Biochemist: The target is a lysozyme inhibitor LprI N-terminal domain-containing protein from Hyphomicrobiales, possibly just one domain of it: MKLTLFTLSTIAVLACGDAHAASFDCSKASAPDEFTVCDSRELSQLDVKMATLYETVIKLVGMGVRGDLQDQQRVFLRARSDCGHDRMCIRNLYTARIHALETEVTRISRGGPY

The starting design is an antibody Fv, numbered sequentially along each chain: VH: EVQLQESGPSLVKPSQTLSLTCSVTGDSITSNYWNWIRKFPGNKLEYMGYISYRGRTLYNPSLESRISITRDTSKNQYYLQLNSVTTEDTATYFCARDEDDFPLAYWGQGTTLTVSS VL: QAVVTQESALTTSPGETVTLTCRSSTGAITTGDDLNWVQEKPDHLFTGLIGGVTNRVPGVPARFSGSLIGDKAALTITGAQTEDEAIYFCALFYKDNNVFGGGTKLTVL

How does it sit?

Structural biologist: All structures and outcomes here are computed, with no affinity measured. Heavy-chain CDR-H2 gathers around target D39, on a helix, while heavy-chain Y33 lies between D39 and target R87. In CDR-H3, heavy-chain D98 and D101 form salt bridges with target R87 and R91, respectively. Heavy-chain L58 and light-chain F93 and D96 meet the target loop at H85, and light-chain D34 rests against target M88.

Biochemist: Take heavy-chain F102Y with light-chain D33S. True or false: this candidate and the starting design are predicted to bind about equally.

Structural biologist: False; it is predicted to bind better and becomes the parent sequence. Heavy-chain 102, in CDR-H3, makes no lasting contact either way, and light-chain 33, in CDR-L1, only grazes target M88. The contacts don't explain the gain, and neither change can be credited alone.

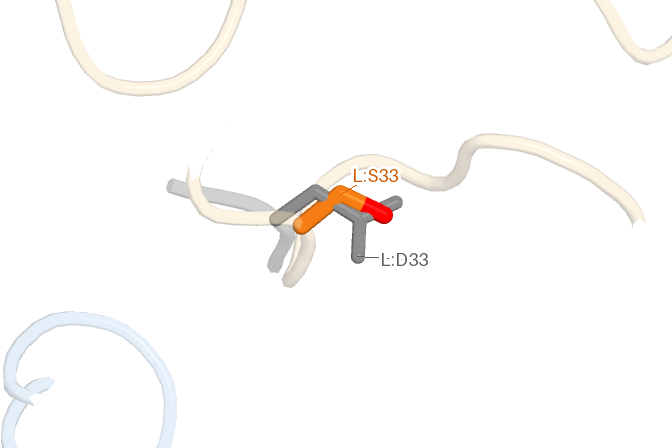
Light-chain D33S, with the old side chain gray and the new one orange; target residues, blue in the close-ups, are too distant to appear here. The close-ups each come from a single predicted structure, whose polar contacts are dashed; only those that persist from model to model count as bonds in the text.

Biochemist: Does light-chain D34N tend to improve or spoil predicted binding?

Structural biologist: It improves it and is carried forward. This CDR-L1 aspartate sits close to another negative charge, target D86. Asparagine keeps the M88 contact and hydrogen-bonds to D86, while the light-chain G32 backbone gains a hydrogen bond to target N92. Removing repulsion while keeping the shape probably helps.

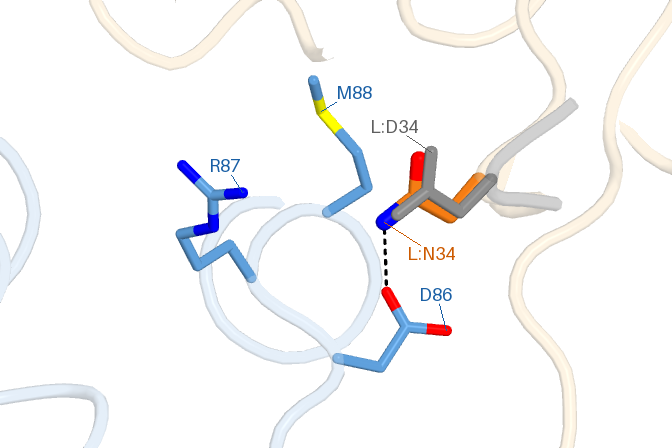
Light-chain D34N with target D86, R87 and M88.

Biochemist: Is heavy-chain Y33K a favourable change in the predictions?

Structural biologist: No, strongly unfavourable. The CDR-H1 tyrosine lies against target D39 and R87 and hydrogen-bonds to the D39 backbone. Lysine loses D39 and brings a positive charge next to R87, which likely compounds the loss.

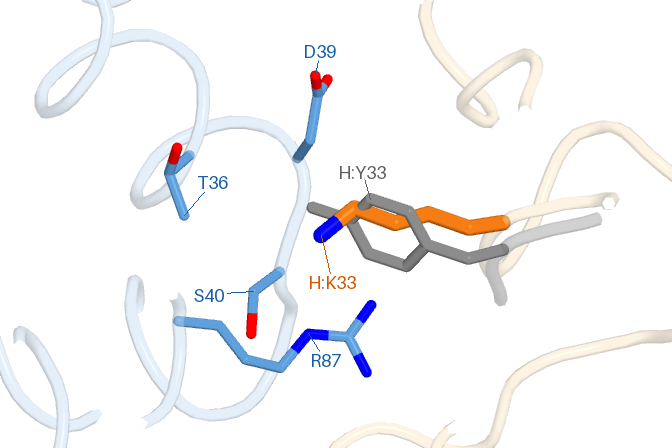
Heavy-chain Y33K with target T36, D39, S40 and R87.

Biochemist: Could heavy-chain L58S with light-chain D96L give a tighter predicted hold?

Structural biologist: No, a much looser one. In the parent sequence, the CDR-H2 leucine leans on target H85 and the CDR-L3 aspartate hydrogen-bonds to it. The candidate cannot be placed reliably, so its contacts are unknown and the blame can't be divided.

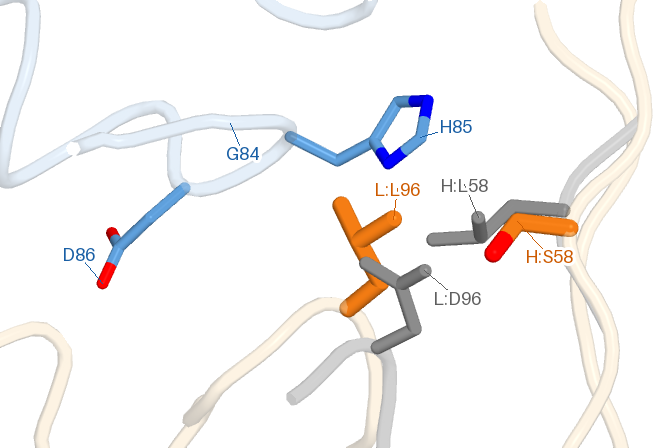
Heavy-chain L58S and light-chain D96L laid onto the earlier pose, with target G84, H85 and D86.

Biochemist: Light-chain D96S alone is predicted to bind about as well as the parent sequence. True or false?

Structural biologist: False; its predicted binding is worse. Serine only brushes target H85, apparently too short to keep the hydrogen bond. Across the interface, heavy-chain R54 also loses a salt bridge to target D39.

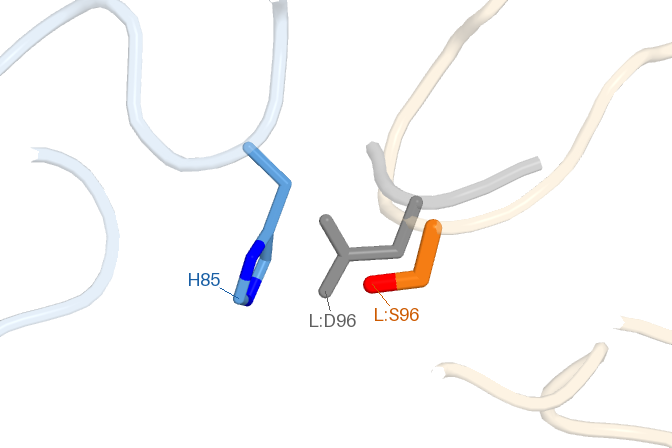
Light-chain D96S with target H85.

Biochemist: Is heavy-chain S31D expected to improve or spoil binding?

Structural biologist: It seems to do neither, so the serine stays. This CDR-H1 position goes from skimming target R41 to forming a salt bridge with it. An ion pair at the edge may barely repay the cost of shedding water.

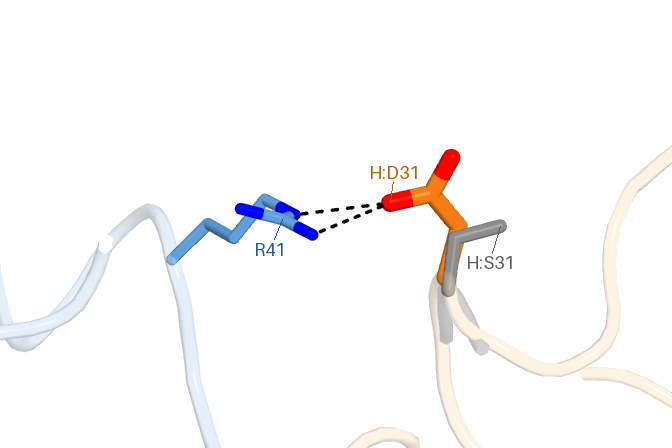
Heavy-chain S31D with target R41.

Biochemist: Would you call light-chain T31N favourable for modelled binding?

Structural biologist: Neutral, and it isn't kept. Either side chain at this CDR-L1 position makes only glancing contact with target N92. Heavy-chain D98 and D100 settle against target R87 and E42, respectively, without evident benefit.

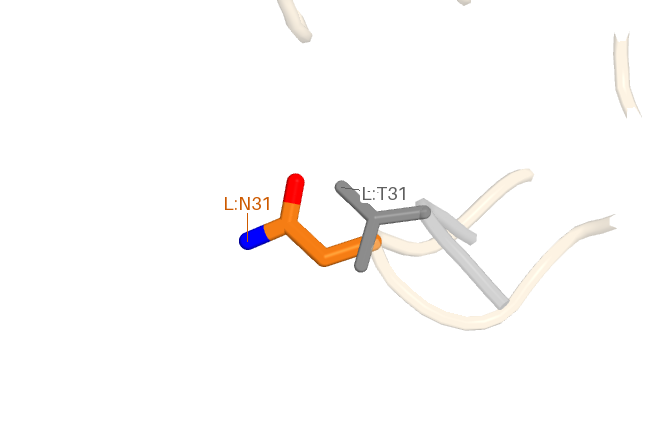
Light-chain T31N, with no target residue near enough to draw.

Biochemist: Could heavy-chain D101F tighten the predicted hold?

Structural biologist: No, it stays similar, and the aspartate remains. In the parent sequence, D101 now hydrogen-bonds to target S40 and pairs with R87, though it lies near the like-charged E42. Phenylalanine instead spreads across target E42, L43, R87, M88 and R91, and heavy-chain R54 gains a salt bridge to target D18. The new contacts seem to offset the lost polar ones.

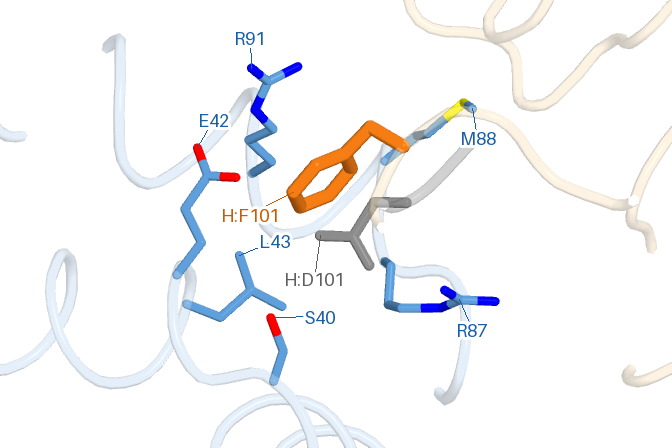
Heavy-chain D101F, the old binder laid onto the new pose, with target S40, E42, L43, R87, M88 and R91.

Biochemist: True or false: light-chain G52I leaves predicted binding about equal.

Structural biologist: False; the candidate is predicted to bind worse. The CDR-L2 glycine hardly reaches target M88, whereas isoleucine presses against it. That hydrophobic contact doesn't explain the loss; perhaps the loop needs glycine's small size or backbone freedom.

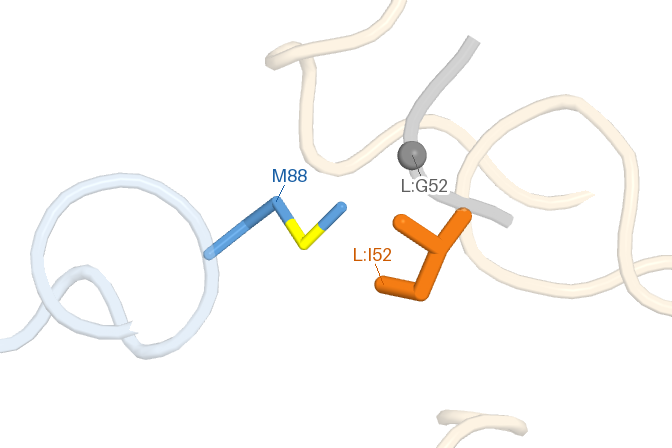
Light-chain G52I with target M88.

Biochemist: Does heavy-chain D98N help or harm computed binding?

Structural biologist: It harms it. The salt bridge to target R87 dwindles to a faint contact. Since the shape is nearly unchanged, the charge probably matters. The same swap that helps beside a target aspartate hurts beside an arginine.

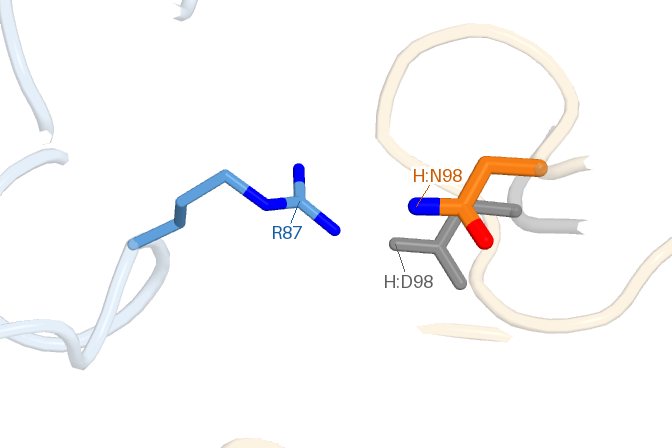
Heavy-chain D98N with target R87.

Biochemist: Is heavy-chain R54K predicted to be favourable?

Structural biologist: Neither favourable nor harmful, so arginine stays. In CDR-H2, it lies along target C38 and D39, forms a salt bridge with D39 and hydrogen-bonds to the C38 backbone. Lysine keeps only the backbone bond, suggesting the rest is dispensable here.

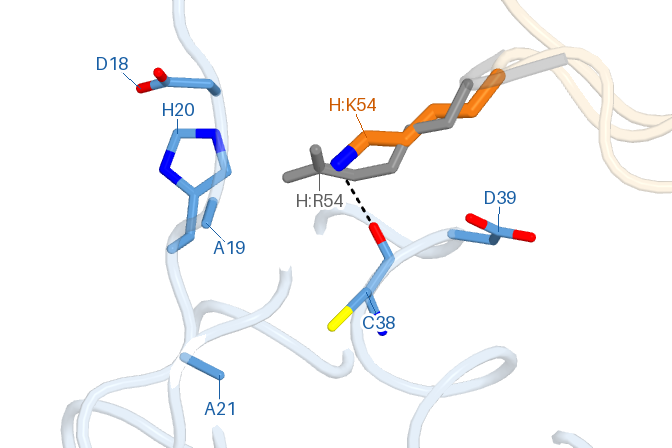
Heavy-chain R54K with target residues including H20, C38 and D39.

Biochemist: Could heavy-chain R56N give a tighter hold in the model?

Structural biologist: Yes, a tighter predicted hold, and it joins the parent sequence. The CDR-H2 arginine touches target F35 and forms a salt bridge with D39. Asparagine sits against D39 and hydrogen-bonds to it. With heavy-chain R54 already supplying a positive charge, a compact neutral donor may fit better.

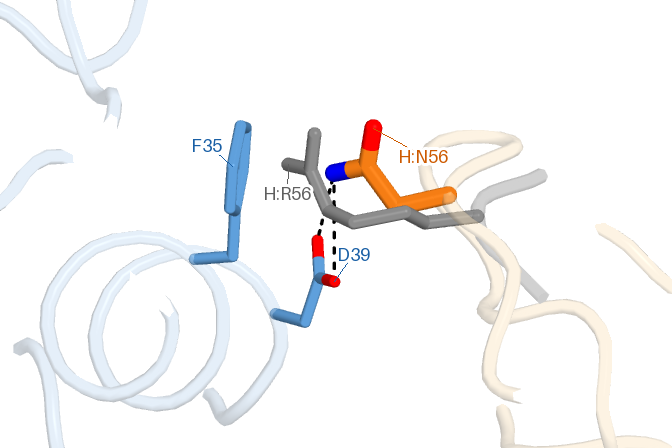
Heavy-chain R56N with target F35 and D39.

Biochemist: Heavy-chain Y53I and the parent sequence have about equal predicted binding. True or false?

Structural biologist: False; the candidate is predicted to bind better and is carried forward. The CDR-H2 tyrosine hydrogen-bonds to the target C38 backbone and touches D39. Isoleucine gives up that bond, keeps D39 and reaches target H20. Heavy-chain R54 gains a hydrogen bond to the target C26 backbone, while heavy-chain Y33 loses its own to D39. The smaller side chain may let the loop seat better.

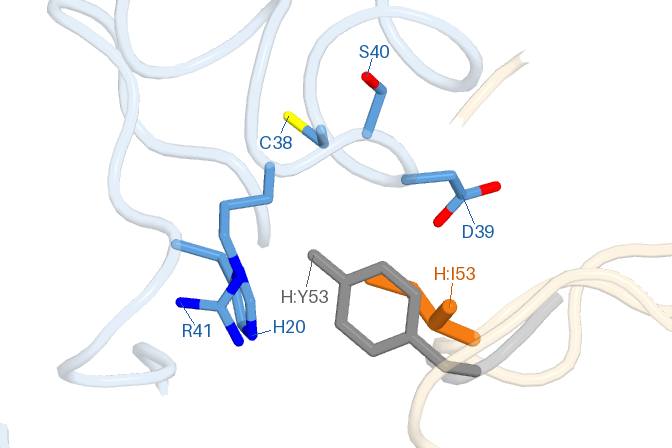
Heavy-chain Y53I with target residues including H20, C38 and D39.

Biochemist: Does heavy-chain Y33G with heavy-chain P103D improve or spoil predicted binding?

Structural biologist: It spoils it. Glycine abandons the tyrosine's contacts with target D39 and R87, while position 103, in CDR-H3, goes from grazing R87 to a salt bridge. The pose shifts: heavy-chain D101 loses target S40 and R87, which pick up hydrogen bonds from heavy-chain D100 and the E99 backbone, respectively. Losing the ring may hurt, as with Y33K, but neither change is isolated.

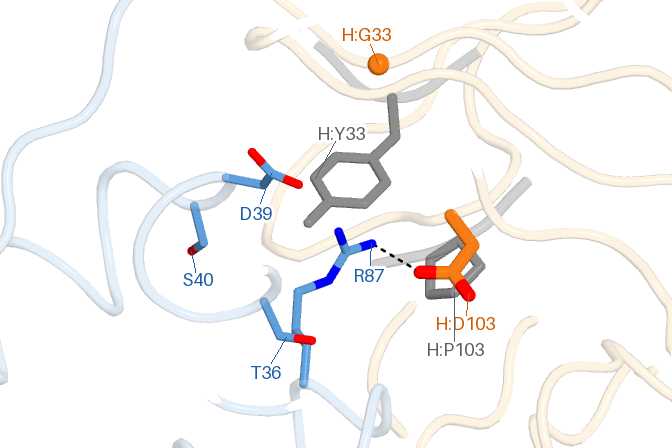
Heavy-chain Y33G and P103D with target T36, D39, S40 and R87.

Biochemist: Do the predictions count heavy-chain D101G as favourable?

Structural biologist: No, unfavourable. Glycine loses the bonds to target S40 and R87 and merely brushes M88, and heavy-chain Y102 loses the M88 contact it now makes in the parent sequence. Phenylalanine was tolerated here, so the position seems to need a side chain that engages the target, charged or not.

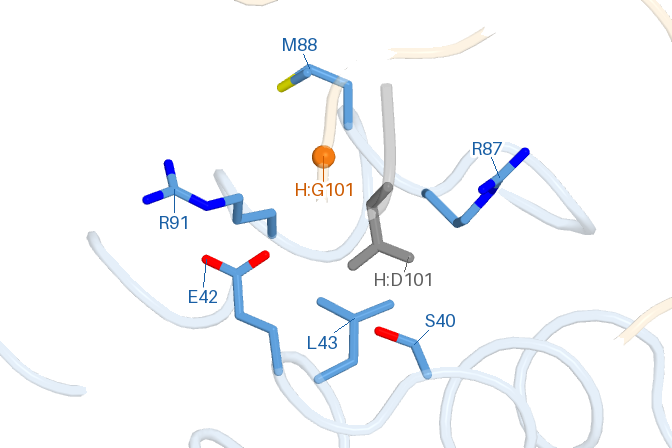
Heavy-chain D101G with target residues including S40, E42, R87 and M88.

Biochemist: Could heavy-chain S52H make the predicted hold tighter?

Structural biologist: No, far looser. Like the CDR-H2 serine, histidine touches and hydrogen-bonds to target D39. But heavy-chain R54 loses its bond to the target C26 backbone and its packing against C38 and D39. The larger ring probably pushes its neighbour out of place.

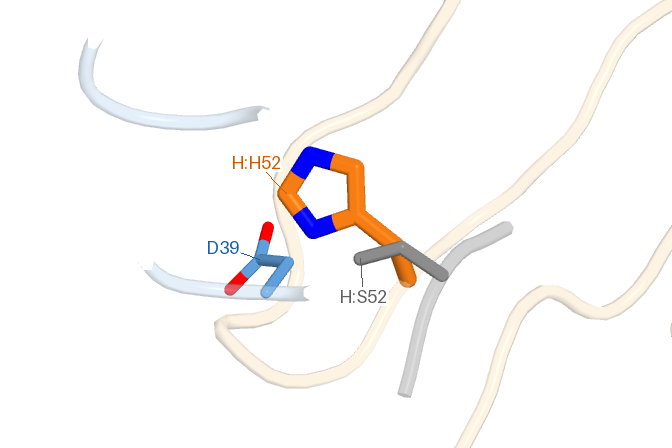
Heavy-chain S52H with target D39.

Biochemist: Which design comes out best overall?

Structural biologist: The one with heavy-chain Y53I, R56N and F102Y and light-chain D33S and D34N. It is predicted to bind far better than the start, with a confidently modelled interface, although the light-chain N34 hydrogen bond to target D86 no longer appears.

Its sequence is: VH: EVQLQESGPSLVKPSQTLSLTCSVTGDSITSNYWNWIRKFPGNKLEYMGYISIRGNTLYNPSLESRISITRDTSKNQYYLQLNSVTTEDTATYFCARDEDDYPLAYWGQGTTLTVSS VL: QAVVTQESALTTSPGETVTLTCRSSTGAITTGSNLNWVQEKPDHLFTGLIGGVTNRVPGVPARFSGSLIGDKAALTITGAQTEDEAIYFCALFYKDNNVFGGGTKLTVL

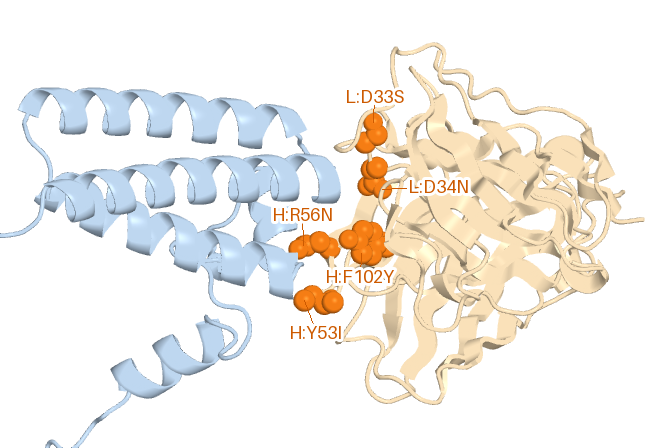
The final complex, target pale blue and binder pale orange, with side chains that differ from the start as orange spheres.

Biochemist: So what does this target want from a binder?

Structural biologist: Around target D39, the predictions favour compact CDR-H2 side chains: a small hydrogen-bonding serine at heavy-chain 52, isoleucine at 53 and asparagine at 56. Heavy-chain 54 accepts arginine or lysine, both of which reach the target backbone.

At target R87, they favour tyrosine at heavy-chain 33, a negative charge at 98, and either aspartate or phenylalanine at 101. At target H85, they favour a hydrogen-bonding aspartate at light-chain 96, with heavy-chain L58 and light-chain F93 alongside, though neither of those is changed on its own. Near target D86 and M88, they favour neutral asparagine at light-chain 34.

They disfavour like charges facing target D86 or R87, bulk at position 52 of either chain, and an emptied heavy-chain 101. An added salt bridge or hydrophobic contact does not by itself promise better predicted binding.